# Swapping side chains on a minibinder for a Clostridioides difficile RCC1 domain-containing protein

The starting design is an 83-residue minibinder that lays its fourth strand along a strand of the target, an RCC1 domain-containing protein from Clostridioides difficile. All structures and outcomes here come from computation, not from measured affinities.

Target: GSSSYGQLGLGDTAGKRVFTRMNVENIKDVVCGKMHVVVLKNDGTVWNSGNNSNGQLGLGDTTNRNVFTKVDIDNVKDVICGSSHTFIIKNDDTVWACGLNTSGQLGLGDTTNKNVFTKVDIDNVK

Starting binder: MRRFRVRFNPAPEPGQEVWLPFRNPETGEWEDQQLDPEEAAELRRLLAEAEPGDLFHARDENGPVPLLVERDGDTISVRVAAQ

The two are predicted to dock like this:
Amino acid sequence: GSSSYGQLGLGDTAGKRVFTRMNVENIKDVVCGKMHVVVLKNDGTVWNSGNNSNGQLGLGDTTNRNVFTKVDIDNVKDVICGSSHTFIIKNDDTVWACGLNTSGQLGLGDTTNKNVFTKVDIDNVK
Amino acid sequence: MRRFRVRFNPAPEPGQEVWLPFRNPETGEWEDQQLDPEEAAELRRLLAEAEPGDLFHARDENGPVPLLVERDGDTISVRVAAQ
């Protein structure tokens, strides 16, 4: 619109995709939410990056990360993302969640966001 | 959860169409979209030096699309993690 970029003829570069090599190794699986990425490593550790304003990285705070950062959890066999929340499944089949919860989307029985992975009580579902 | 598999040789033919899933900004759903020629050329350059286990993000205004490079016989492939 009225931006100086339009006057400089830069408007046709808007929306171009950017490809970036990420500094992370030993990946077993990767999933993403809307603005965050979760890496499960082969050793069962989880490393996250991206938006954290709802605690979706499970790092004990709400500060974004621009590098993959190790989460204080282990023995993870699977990872799943929602738009602004994260689930993990540990080797013992327990489910843990963090992130946006204002609609109860973490399945924890409350509506409070969680910034650390919190165990989900899954009644005998196997 | 939807996973996509896209295959590249390390030096794919010029002009080969490249399709990746991105979020449709109007619906919020993942849809395959063709990269324009400049985007496709840039991805090819990056993948020509890539090895299995490398991770790239394809990013636009609607968020990242993780591209995990995997070995596929004597070639590489790219697994796309989309939600």

Binder residues 55, 57 and 59 pair backbone to backbone with target Met22, Thr20 and Val18. The binder's helix covers target Phe19 and forms salt bridges with target Lys16 and Arg17, while its fifth strand rests on target Val30, Met35 and Val37. Every swap below is in the binder.

## The paired strand and binder loops

His57→Leu replaces a residue that lies against target Met22 and Val37. Following this swap, the binder is predicted to bind more strongly. Leucine keeps both contacts and the backbone bond to target Thr20, and probably suits these greasy neighbours better than a polar ring. It is carried forward.

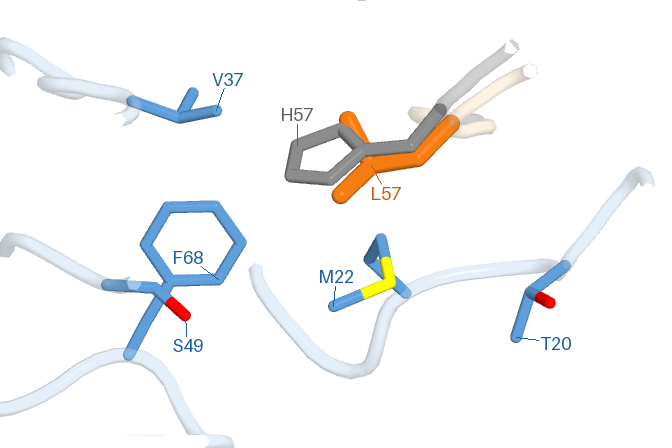
His57→Leu near target Thr20, Met22 and Val37, with the old side chain gray, the new one orange and target residues blue. The close-ups each come from a single predicted structure, whose polar contacts are dashed; the text follows the consensus of the predictions, so the two can differ.

Phe8→Leu alters a loop residue with no lasting target contact. Calculations indicate that it is about neutral toward complex formation. Leucine makes no contact either, and Phe8 stays.

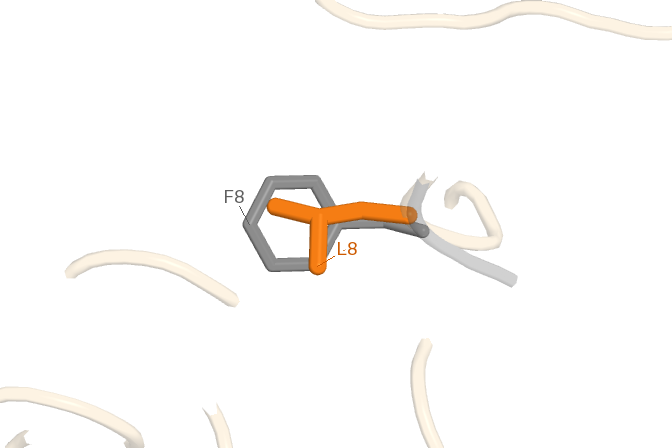
Phe8→Leu, with no target residue near enough to draw.

## Around target Phe19

Leu35→Glu changes a side chain resting on target Phe19. Computed against the best design so far, the outcome is strongly negative for binding. No reliable pose emerges, plausibly because a charge is costly to bury against an aromatic ring. Leu35 stays.

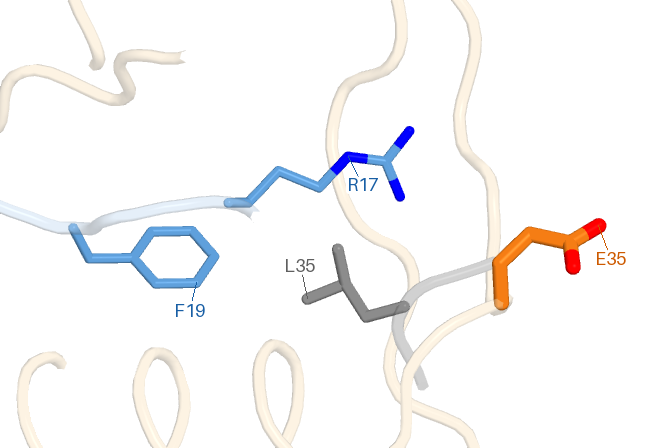
Leu35→Glu overlaid on the earlier pose, beside target Arg17 and Phe19.

Phe56→Asp/Leu67→Val changes residues that started out against target Thr20 and Arg21, and target Phe19, respectively. The model estimates that binding is greatly diminished. It cannot place the binder confidently. Both swaps remove nonpolar bulk, so either could be responsible, and neither is kept.

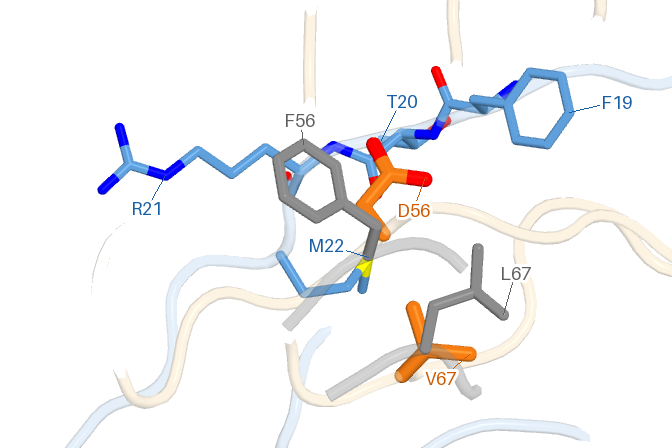
Phe56→Asp/Leu67→Val overlaid on the earlier pose, near target Phe19, Thr20, Arg21 and Met22.

## Target Lys34, Met35 and Arg21

In Gly63→Ser/Pro64→Ile, the glycine only grazes target Lys34 and Met35, while the proline sits on target Met35 and Val37. This variant is predicted to bind more readily. Ser63 remains peripheral, but Ile64 additionally reaches target Leu8 and forms a backbone hydrogen bond with target Lys34. Isoleucine has the backbone NH that proline lacks, a likely contributor, though the swaps are not separated. Both are carried forward.

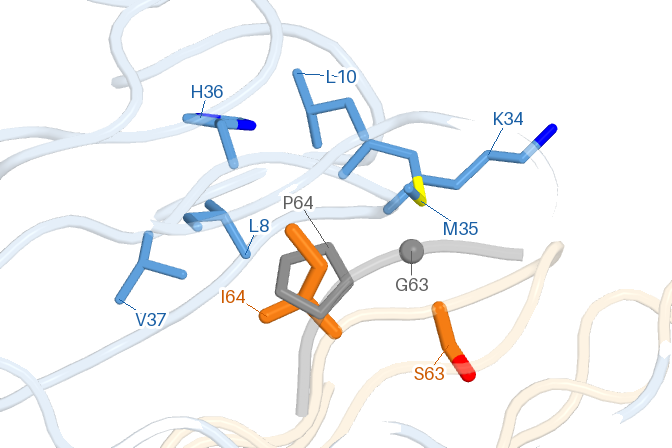
Gly63→Ser/Pro64→Ile near target Leu8, Lys34, Met35 and Val37.

Asp54→Glu lengthens the acid paired with target Arg21. With it, the modelled binder appears to bind about as tightly. The salt bridge persists, so either length seems to serve, and the swap is not adopted here.

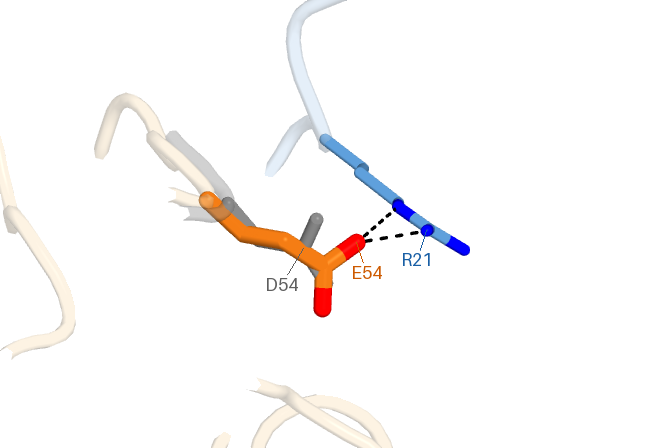
Asp54→Glu beside target Arg21.

Arg23→Tyr/Ala41→Glu/Asp54→Glu repeats that swap, changes an alanine with no steady contact, and replaces an arginine lying against the like-charged target Lys34. Following these swaps, predicted binding is stronger. Tyr23 packs against that lysine and hydrogen-bonds to it, and binder Trp30 now touches it too. Glu41 makes no steady contact and Glu54 was neutral alone, so relief of charge repulsion is a reasonable but unisolated explanation. All three are carried forward.

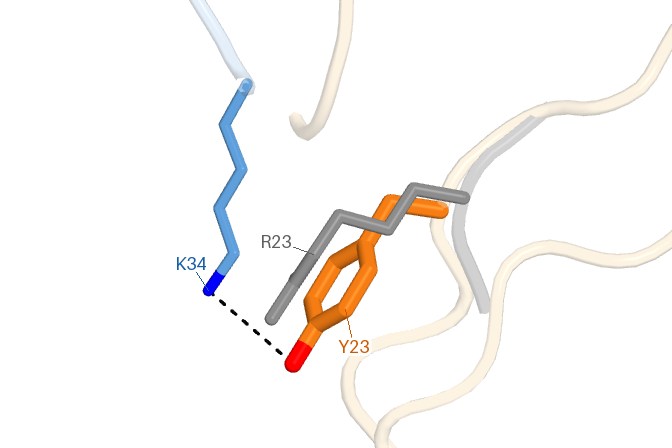
Arg23→Tyr beside target Lys34.

## The target's Asp12–Arg17 loop and neighbouring strands

Gln34→Pro/Ile76→Val changes a residue whose backbone bonds to target Arg17 and another with no steady contact. Calculations indicate little effect on complex formation. Proline retains the bond, suggesting that the glutamine side chain is dispensable, and Val76 stays clear of the target. Neither is kept.

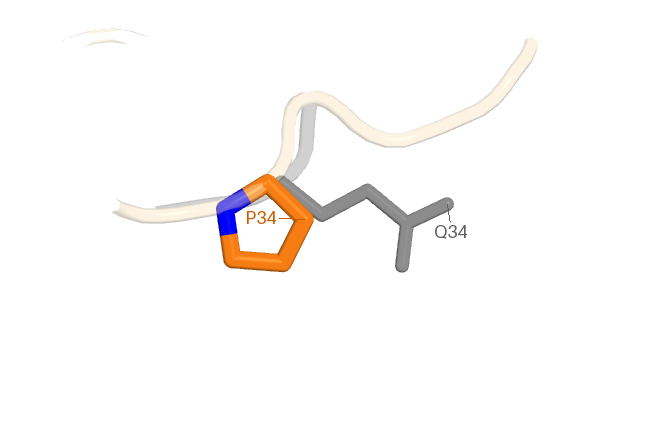
Gln34→Pro, with no target residue near enough to draw.

In Leu20→Val/Ala58→Val/Glu61→Arg, Leu20 brushes target Phe19 and Ala58 rests on it. Glu61 hydrogen-bonds to the backbone of target Thr13 and Ala14, despite the nearby negative charge of target Asp12. The computed outcome is negative for binding. Val20 loses contact, Val58 adds target Arg17, and Arg61 only skims the loop. The lost hydrogen bonds may outweigh any benefit from reversing the charge, but the swaps are confounded. None is kept.

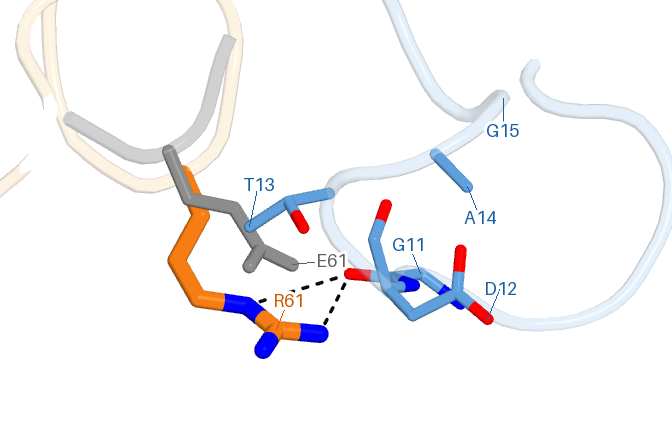
Glu61→Arg near target Asp12, Thr13 and Ala14.

Arg3→Pro/Phe56→Asp/Leu68→Phe alters a salt bridge to target Asp29, packing on target Arg21, and packing on target Ile27 and Val30, respectively. The model estimates sharply diminished binding. There is no trustworthy pose. Asp56 is a suspect, having appeared in an earlier collapse, but the lost charge or bulkier ring could also matter. The variant is dropped.

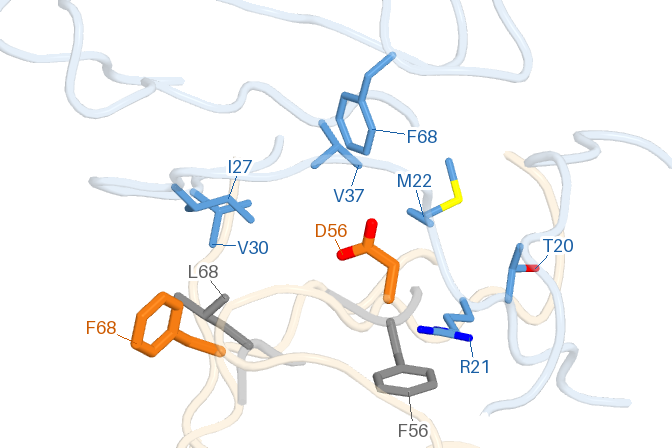
Phe56→Asp and Leu68→Phe overlaid on the earlier pose, near target Arg21, Ile27 and Val30.

Leu35→Asp/Phe56→His replaces the leucine now touching target Arg17 and Phe19, and the ring against target Arg21. This binder is predicted to bind far less readily. Again no convincing pose appears. Since glutamate alone at 35 did the same, the acid could be enough, leaving histidine's effect unknown. Neither is kept.

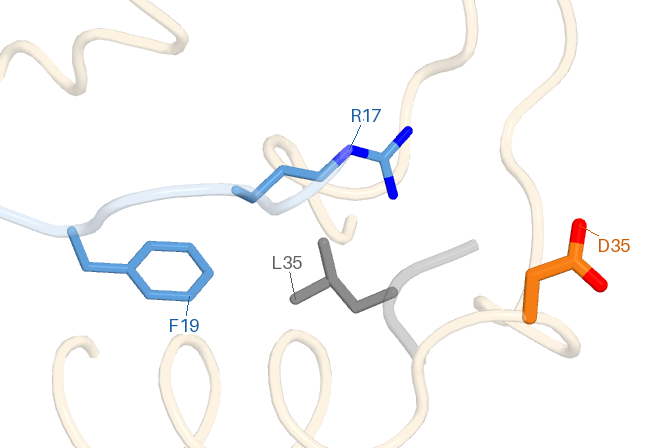
Leu35→Asp overlaid on the earlier pose, beside target Arg17 and Phe19.

## The hydrophobic patch, target loop and binder periphery

Ile64→Ser changes the side chain against target Leu8, Met35 and Val37. With it, the modelled binder appears to bind much less tightly. The pose shifts, serine touches only target Lys34, and binder Tyr23 and Trp30 lose that lysine. A small polar group probably cannot anchor this nonpolar patch. Ile64 stays.

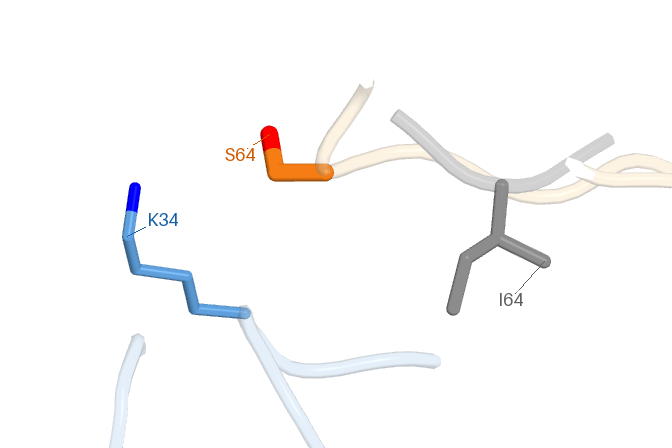
Ile64→Ser near target Lys34, with the old binder overlaid on the new pose.

Phe4→Tyr adds a hydroxyl to a residue with no lasting target contact. Following this swap, predicted binding is about as strong as before. Tyrosine also stays out of the interface and is not adopted.

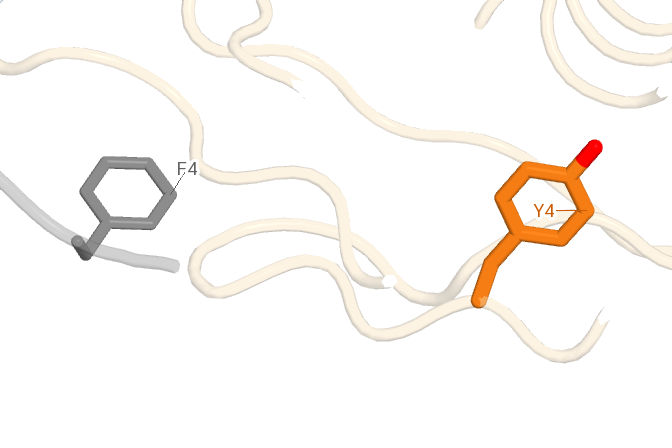
Phe4→Tyr, with the old binder overlaid on the new pose and no target residue near enough to draw.

Leu20→Glu/Glu39→Leu/Glu61→Asp changes the marginal contact with target Phe19, an acid that salt-bridges and hydrogen-bonds to target Arg17, and the acid bonded to target Thr13 and Ala14. Calculations indicate that this strongly disfavors complex formation. The pose shifts: Leu39 retains only packing, Asp61 merely grazes target Gly15, and Glu20 has no steady contact. Losing two polar anchors is a plausible cause, though no swap is isolated. None is kept.

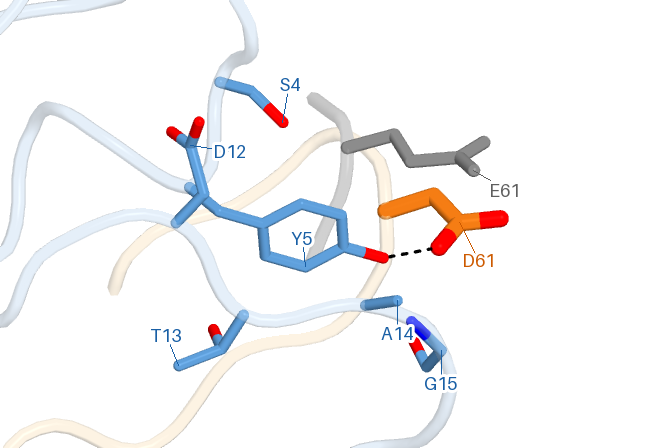
Glu61→Asp near target Asp12, Thr13, Ala14 and Gly15.

Pro12→Leu/Pro14→Glu changes two loop residues without steady target contacts. The computed outcome is essentially flat for binding. The replacements make none either, and the prolines stay.

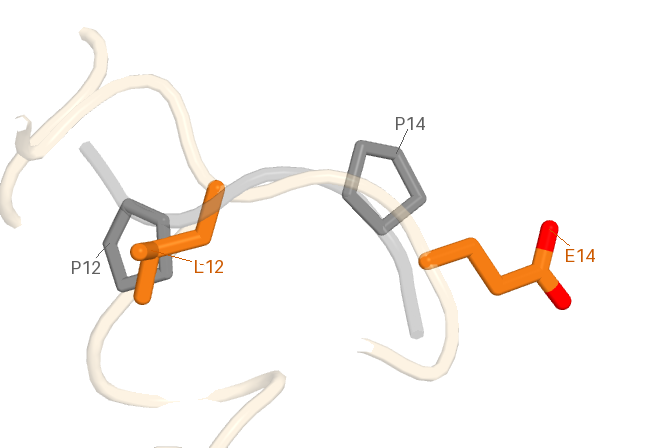
Pro12→Leu/Pro14→Glu, with no target residue near enough to draw.

Glu61→Lys/Ile64→Ala changes the residue bonded to target Thr13 and Ala14 and the one covering target Leu8, Met35 and Val37. The model estimates diminished binding. Lys61 loses those hydrogen bonds, while Ala64 touches only target Leu8 and loses the backbone bond to target Lys34. Either loss could explain the result, and neither swap is kept.

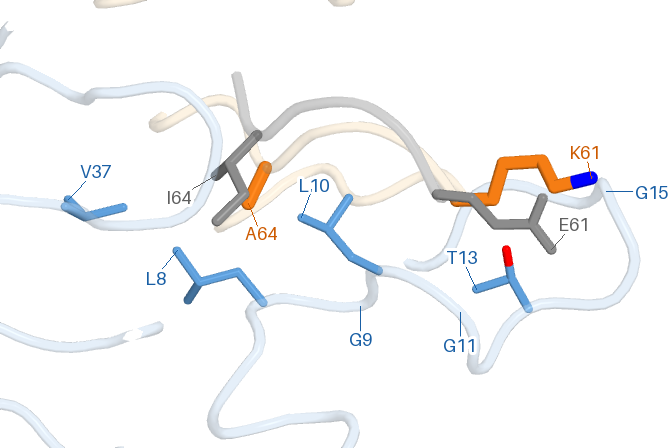
Glu61→Lys/Ile64→Ala near target Leu8, Thr13 and Val37.

## What this target wants

The overall best design carries Arg23→Tyr/Ala41→Glu/Asp54→Glu/His57→Leu/Gly63→Ser/Pro64→Ile. It is predicted to bind far better than the start, with a confidently modelled interface.

Final binder: MRRFRVRFNPAPEPGQEVWLPFYNPETGEWEDQQLDPEEAEELRRLLAEAEPGELFLARDENSIVPLLVERDGDTISVRVAAQ

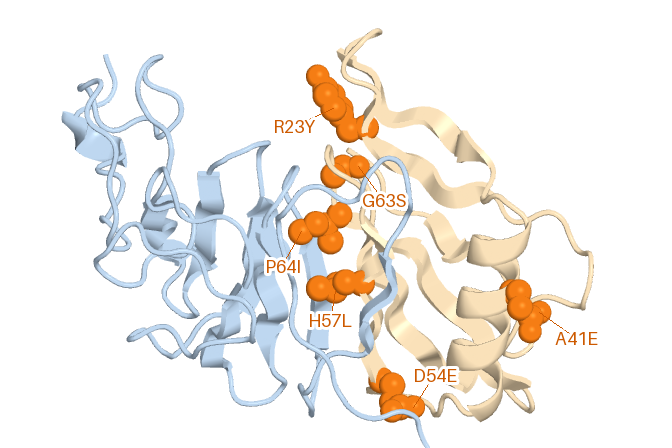
The final complex, with the target pale blue, the binder pale orange and side chains changed from the start as orange spheres.

The predictions favor a paired strand backed by nonpolar side chains: leucine at binder position 57 against target Met22 and Val37, isoleucine at 64 against target Leu8, Met35 and Val37, and leucine at 35 against target Phe19. Either aspartate or glutamate at 54 serves target Arg21. On evidence from combined swaps only, they also favor tyrosine at 23 beside target Lys34, phenylalanine at 56 against target Arg21, glutamate at 39 for target Arg17, and glutamate at 61 for the backbone of target Thr13 and Ala14.

They argue against acids at 35 and small side chains at 64, and more tentatively against polar residues at 56 or a positive charge at 23 or 61. The swaps tried at 4, 8, 12, 14, 34 and 76 make little predicted difference.